# Fitting a nanobody to a fungal kinase domain

A tryptophan on a helix, with an aspartate one turn away, marks this site on a serine-threonine/tyrosine-protein kinase catalytic domain-containing protein from Aureobasidium. Every structure below was modelled, and every effect on binding was calculated rather than measured.

Target: MEVPILTTQPLFANGEPTGRGLIAFGMDGYIIPMGPASVMKIPKLDATILPDGSLEPDKDNAWKVDGLEIEKEVYRRLHGVIGLASCLNISTNGLELEYYRNGDLEDFVKNNPAPAWTQRLDWIMQVVDFVAACHDRKVLWFDIALRNILLADDWTIRAIDFANSTAAPLDADLDVTDWDGYTSKVELLHVANVIYSISRWEKFQTDCVYEEEWPSADTFPDIRDLVLGQIISQAWQRQYSNILELRHTLRSSQDEEGEP

Starting nanobody, numbered sequentially rather than by an antibody scheme: QVQLQESGGGLVQAGGSLRLSCATSTHILDLRAVAWFRQAPGKEREFVAVLMMASGSTDYANSVKNRFTISRDNAKNTVYLQMNSLKPEDTAVYYCAARQRPRYGYTPEKFSNWGQGTQVTVSS

Here is the predicted structure of the unmutated complex.
């Protein structure tokens, strides 16, 4: 049997090789099944197996370890927030999370016909409420995207993946502070992209990090036939100052449309 | 925003040691990373060392590995660079830099906050 030259070997944080099958989850993590109802998330640490059988750890491993530590802090800060994925245990080795067999919303949109508008609106409201709760606790989620919105057994949403998030100081004013150019206003862009994606039943996202790189108007898809088109357009045009303003407008629009 | 102030530079003989300090205006645990860069005359600013603030993990440029050590004192909001076995090629202006978000890589554009620099001169 030949020794592979460029095969990778997953590592624990202490540098020891893992002896278990791992499932890559995004760019930052590995998932270890812990039983039928839970998984353990650990940082995605890898090494190259050299021709002599020795291991050369990936240079980016340190960033992956750091990202998991931030994610642990976010789960602690958001404890009890409705819409947060259920965190069963936080340890030095990782995060034990509930397993969500219905998977993420990106795959669900891709593989299923659109559910009724009432269900889609309910998911939209849950996402907006979750982001509002994050901002109330001075957390910027960063990775606001369909792939990070899981579906629980009762078909409510569960947000995941906070390795790139910011747990800002509790006295921070998110309306006027940036973190290396990332702001709460950029989060409103990404929320609008999720609202659009659920409304249209078609994934749309942008990779915008900085307000000065906000997408030009011709980047955005047509919204004239969408029930929430005006709200989506207002967010894309930077008309909301914060998530509470967007949420208020959304709730007000549904009160008017709910009349028999 | 975050302000950084380096100190501890100076003239030292080859084989000697220096310790640089980087005082931050904010609690250092509110940062994602603090790094040291250096710039020799006529050259581009290059990575020296980094400390990831949440995990405590460190990384080093190959040219300084095993000679330099980055560390911190959380109570003083200060990051240090201990430089041992100094060589004339270590002569440069040393800069402290910080960032508040994760970004892969150690190039200068990945860091948003910079100190003014401190001169280190290693005589042969």
């Amino acid at each position: 049997m030949e020794v592979p030259i460029l095969t990778t070997q997953p590592l624990f944080a202490n540098g020891e090789p893992t002896g278990r099958g791992l499932i890559a989850f995004g760019m930052d993590g590995y998932i270890i099944p812990m039983g039928p109802a839970s998984v353990m998330k650990i940082p995605k640490l890898d090494a190259t197996i050299l021709p002599d059988g020795s291991l050369e750890p990936d240079k980016d491993n340190a960033w992956k370890v750091d990202g998991l530590e931030i994610e642990k802090e976010v789960y602690r800060r958001l404890h009890g927030v409705i819409g947060l994925a259920s965190c069963l245990n936080i340890s030095t080795n990782g995060l034990e999370l509930e397993y969500y067999r219905n998977g993420d919303l990106e795959d669900f949109v891709k593989n299923n016909p659109a559910p009724a508008w009432t269900q889609r609106l309910d998911w939209i409201m849950q996402v907006v409420d979750f982001v509002a709760a994050c901002h109330d606790r001075k957390v910027l989620w960063f990775d606001i995207a369909l792939r990070n919105i899981l579906l629980a057994d009762d078909w409510t949403i569960r947000a995941i993946d906070f390795a790139n998030s910011t747990a800002a100081p509790l006295d921070a004013d998110l309306d006027v502070t940036d973190w290396d150019g990332y702001t709460s206003k950029v989060e409103l862009l990404h929320v609008a992209n999720v609202i659009y994606s659920i409304s249209r039943w078609e994934k749309f996202q942008t990779d915008c990090v900085y307000e000065e790189e906000w997408p030009s108007a011709d980047t955005f898809p047509d919204i004239r036939d969408l029930v929430l088109g005006q709200i989506i357009s207002q967010a894309w045009q930077r008309q909301y100052s914060n998530i509470l303003e967007l949420r208020h407008t959304l709730r007000s629009s549904q009160d008017e449309e709910g009349e028999p | 925003q975050v302000q950084l102030q380096e100190s501890g530079g100076g003239l030292v003989q080859a084989g000697g040691s220096l310790r640089l300090s980087c005082a931050t205006s904010t609690h250092i645990l509110d940062l994602r990373a603090v790094a040291w860069f250096r710039q020799a005359p006529g050259k581009e600013r290059e990575f020296v060392a980094v400390l990831m603030m949440a995990s405590g993990s460190t990384d080093y440029a190959n040219s300084v590995k095993n000679r330099f050590t980055i560390s911190r004192d959380n109570a003083k909001n200060t990051v240090y660079l201990q430089m041992n076995s100094l060589k004339p090629e270590d002569t440069a202006v040393y800069y402290c830099a910080a960032r508040q978000r994760p970004r892969y890589g150690y190039t200068p554009e990945k860091f948003s906050n910079w100190g003014q620099g401190t001169q280190v001169t290693v005589s042969s």

The nanobody's CDR1 and CDR2 lay against the target helix carrying W63 and D66, while CDR3 reached from W63 to the target loops around D180 and Y210. Each mutant was compared with the baseline, the best design up to that point.

1. D59E gave a predicted gain and became the baseline. The CDR2 aspartate had only grazed the target's K59, whereas glutamate lay against it and formed a salt bridge, probably thanks to its extra methylene. The nanobody's N62 and Y106 also picked up contacts with that lysine.

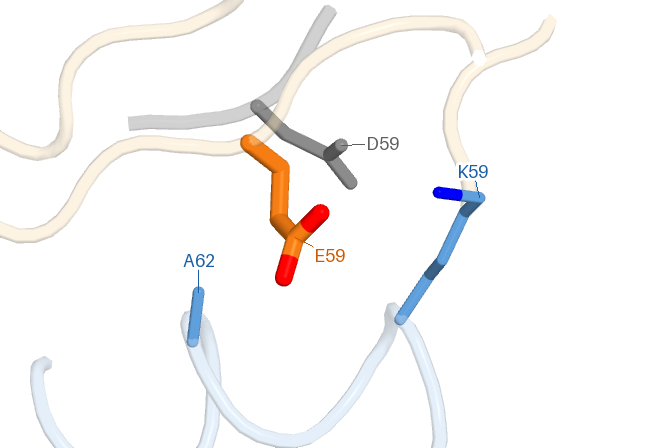
D59E near target K59 and A62, with the old side chain gray, the new one orange and target residues blue. In every panel, a dashed line is a polar contact in that particular model; some don't hold up in repeat predictions, and the text doesn't count them.

2. D30L+M52K was strongly disfavored by the calculation. In CDR1, D30 had touched target P169, and in CDR2, M52 had rested on target A62, W63 and D66. The mutant could not be placed reliably. Burying a charge beside the tryptophan may have been costly, but neither mutation was tested alone.

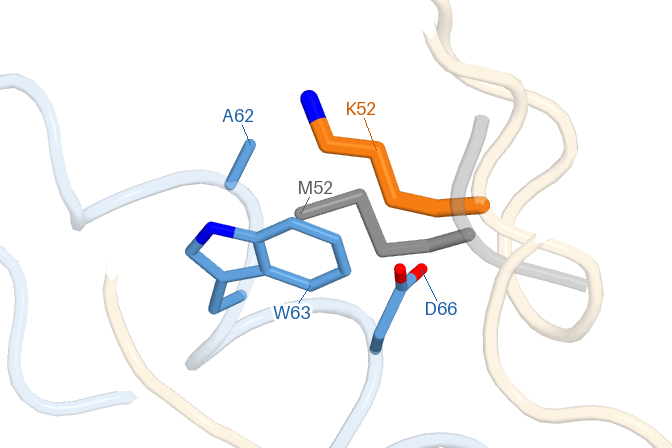
M52K with target A62, W63 and D66.

3. S55T+Y106F came out far behind in the prediction. S55 in CDR2 had hydrogen-bonded to target D66 through both backbone and side chain, and Y106 in CDR3 to target W63 and the K59 backbone. No trustworthy binding position emerged. Either crowding from threonine's methyl or loss of the tyrosine hydroxyl could have been responsible.

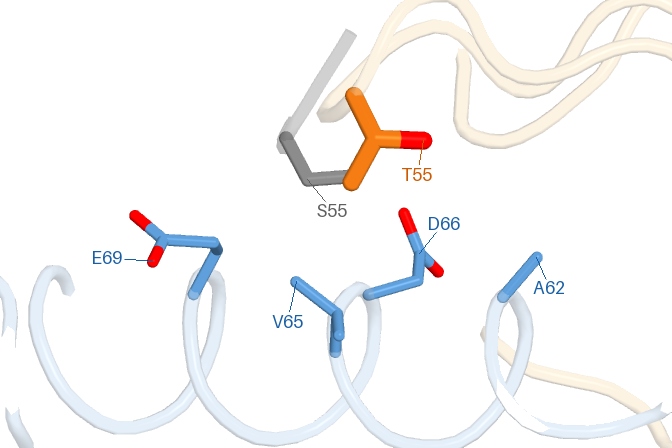
S55T with target A62, V65, D66 and E69.

4. R32S+R103Y brought a large predicted loss. R32 in CDR1 had formed a salt bridge with target D66, leaned on I70 and hydrogen-bonded to the A163 backbone; serine scarcely reached D66. In CDR3, tyrosine replaced a loosely engaged arginine and added contacts with target W63 and D180. Losing R32 seems the likelier cause, though the pair was not separated.

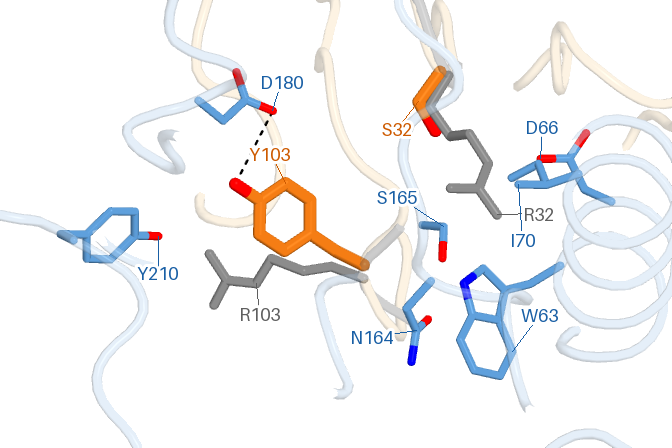
R32S+R103Y with target W63, D66, I70, N164, S165, D180 and Y210.

5. A33V lowered predicted affinity. Both side chains at this CDR1 position touched target W63, but the nanobody's E59 and N62 lost their bonds to target K59. The bulkier valine may have nudged the binder out of alignment.

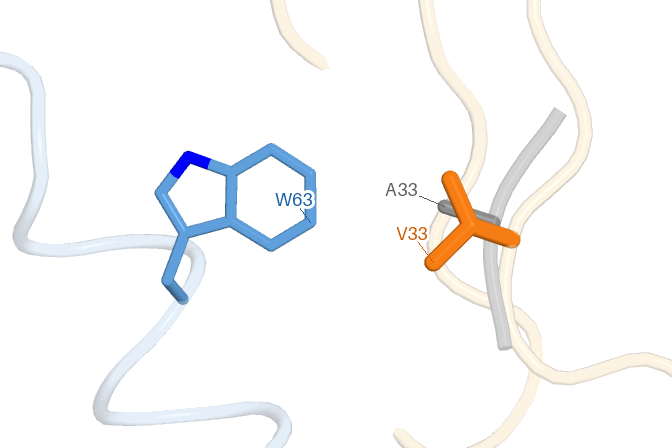
A33V beside target W63.

6. G105N was predicted to destabilize the complex greatly. The CDR3 glycine had only brushed target D60 and W63, and asparagine merely brushed D60. Elsewhere, R32 lost its hydrogen bond to the target backbone and CDR2 shed some packing. Perhaps the loop needed a conformation that glycine adopts most easily.

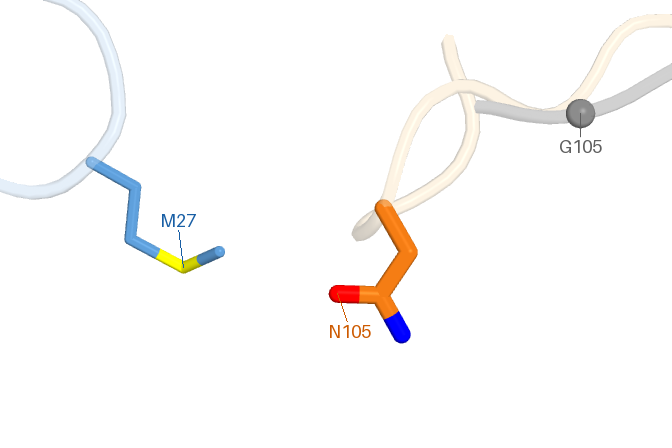
G105N near target M27, with the old binder laid onto the new pose.

7. A54P made predicted affinity much lower. The backbone of this CDR2 alanine had hydrogen-bonded to target D66. Proline touched target E69 and I70, but it has no amide hydrogen to donate, and that bond vanished along with the salt bridge from R32. Disrupting the network around D66 plausibly explains the drop.

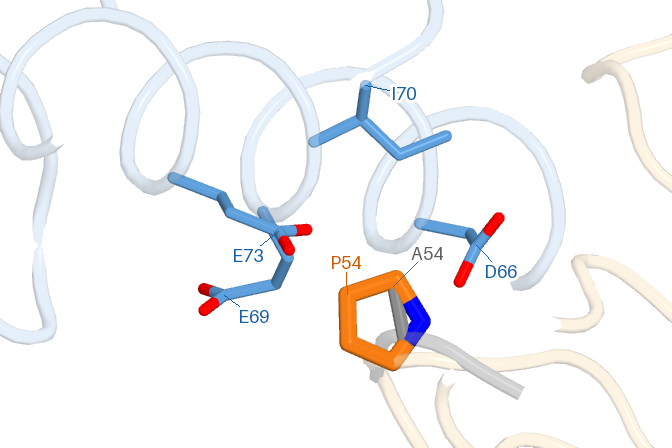
A54P with target D66, E69, I70 and E73.

8. S55R+R101H fell far behind in the prediction. S55 had bonded to target D66, while R101 in CDR3 had engaged target W179, D180 and Y210. The nanobody now sat differently, with R55 paired to target D178, E211 and E212, and H101 against W63. The new salt bridges apparently could not compensate for the original arrangement.

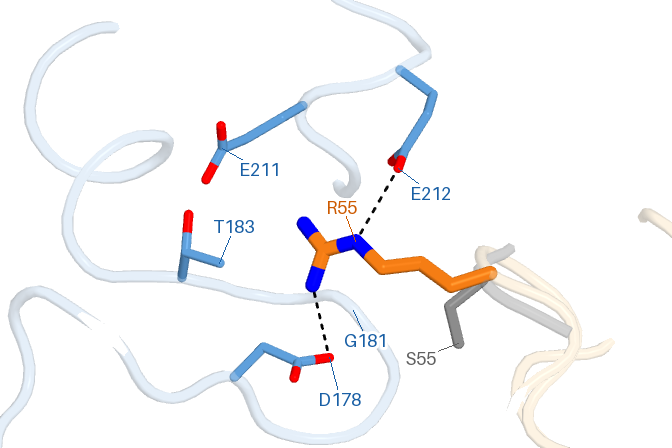
S55R with target D178, G181, T183, E211 and E212, the old binder laid onto the new pose.

9. A33S+M52F was favored by the calculation, and both mutations joined the baseline. Phenylalanine met the same target residues as methionine: A62, W63 and D66. S33 had no lasting target contact, and the nanobody's Y106 also let go of W63. An aromatic ring may fit beside the tryptophan more snugly, but the contacts alone did not explain the gain or show which mutation produced it.

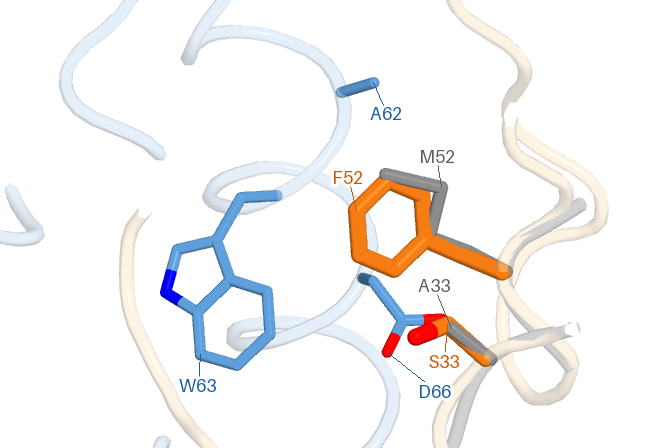
A33S+M52F with target A62, W63 and D66.

10. R101Y+Y106W produced a large predicted loss. Tyrosine at 101 nestled among target residues including L140, F142, W179 and Y182, yet lacked arginine's hydrogen bonds to D180 and Y210. W106 still touched target K59 but no longer bonded to its backbone. Added aromatic packing seems to have been a poor trade for polar contacts.

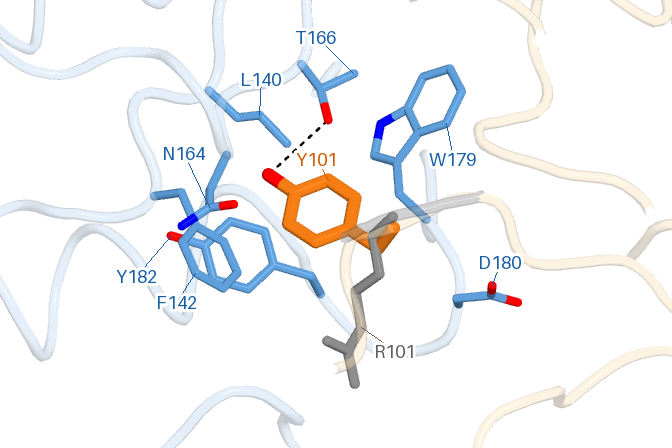
R101Y with target L140, F142, N164, T166, W179, D180 and Y182.

11. D30E+R103F left predicted affinity about the same, and the baseline stayed. E30 sat closer against target P169, while F103 kept arginine's packing with target Y210 without its hydrogen bond. The nanobody's R101 also lost its bond to Y210, and N113 gained one to target D180. These changes may have been minor, or may have cancelled.

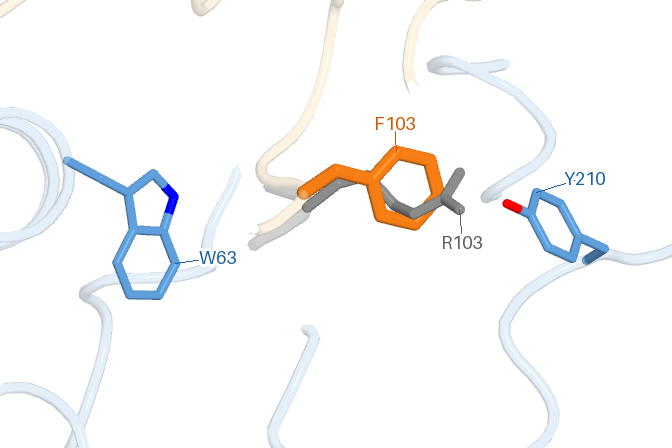
R103F with target W63 and Y210.

12. R32K+E59M was disfavored by the calculation. Lysine preserved the salt bridge to target D66 but missed the A163 backbone that arginine's broader tip had reached. Methionine stayed against target K59 but could not pair with its charge. Either loss could have contributed.

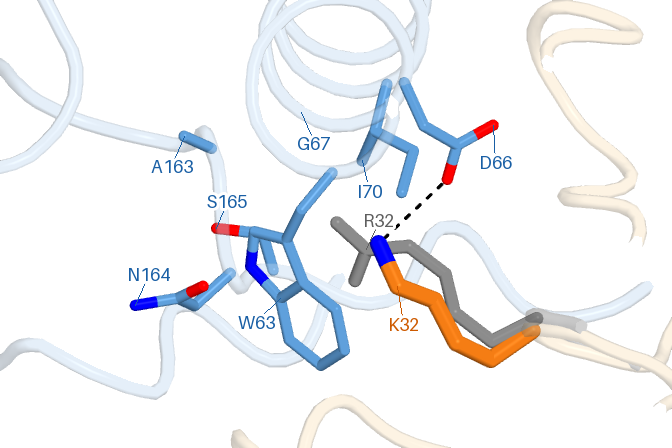
R32K with target W63, D66, G67, I70, A163, N164 and S165.

13. F52I led to a steep predicted loss. Phenylalanine had covered target A62, W63 and D66; with isoleucine, the complex could not be modelled with confidence. Since methionine had also served here, hydrophobicity alone appears insufficient. Isoleucine may be too short, or branch too near the backbone.

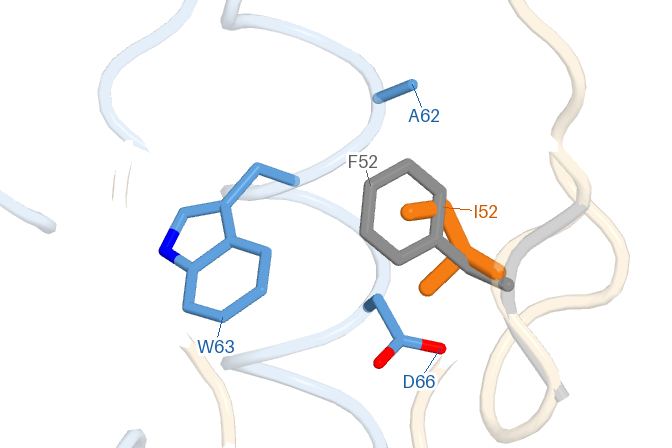
F52I with target A62, W63 and D66, the mutant laid onto the earlier design's pose.

14. M53W came out behind in the prediction. Both the CDR2 methionine and its replacement only skimmed target D66, so the contacts offered no explanation.

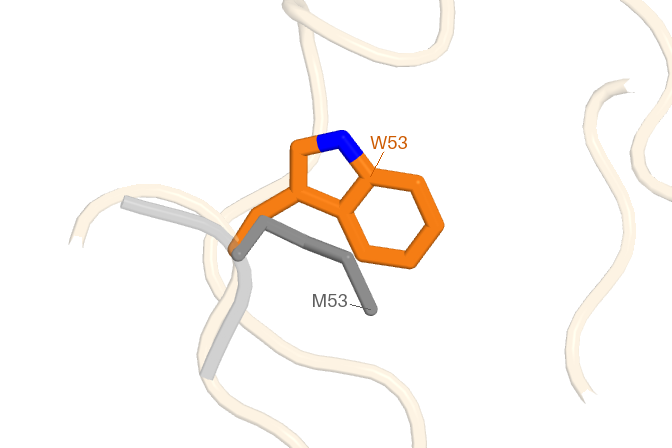
M53W, with no target residue close enough to be drawn.

15. K110S+S112V raised predicted affinity and was kept. Position 110 in CDR3 had no stable target contact before or after. Valine at 112 gave up serine's hydrogen bond to target D180 but remained against it, and the nanobody's K65 came near the like-charged target K59. Neither change obviously helps, so the gain remained unexplained and could belong to either mutation.

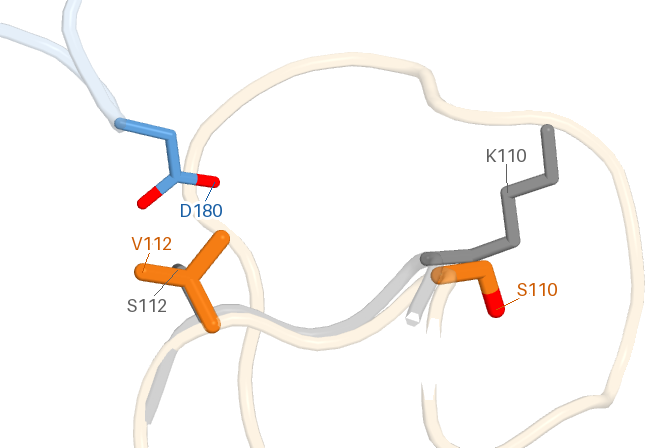
K110S+S112V with target D180.

The best design, D59E+A33S+M52F+K110S+S112V, came out far ahead of the start in the prediction, with a confidently modelled interface.

Final sequence: QVQLQESGGGLVQAGGSLRLSCATSTHILDLRSVAWFRQAPGKEREFVAVLFMASGSTEYANSVKNRFTISRDNAKNTVYLQMNSLKPEDTAVYYCAARQRPRYGYTPESFVNWGQGTQVTVSS

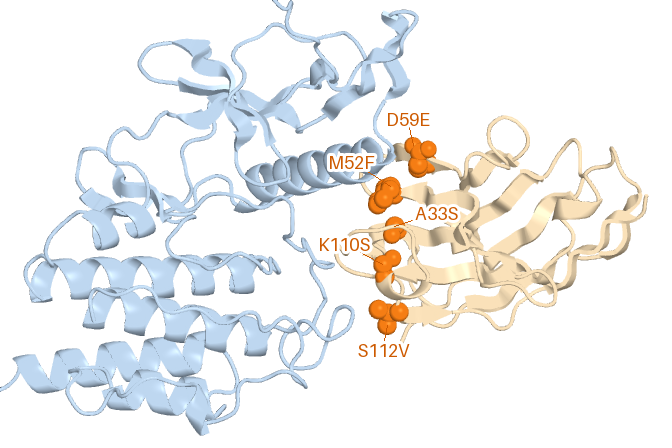
The whole final complex, with the target pale blue, the nanobody pale orange and side chains that differ from the start as orange spheres.

Along the target helix, the predictions favor a long or aromatic hydrophobic side chain at nanobody position 52 against W63, and a small residue at 33. Target D66 is best met by arginine at 32, a free backbone amide at 54 and serine at 55, while target K59 prefers glutamate at 59. In CDR3, the favored designs keep R101 bonded to the target's W179, D180 and Y210, along with glycine at 105 and tyrosine at 106. Support for the choices at 32, 55, 101 and 106 comes only from paired mutations.

The calculations argue against valine at 33, isoleucine at 52, tryptophan at 53, proline at 54 and asparagine at 105. They also suggest caution about trading the polar contacts at target D66 and D180 for extra bulk.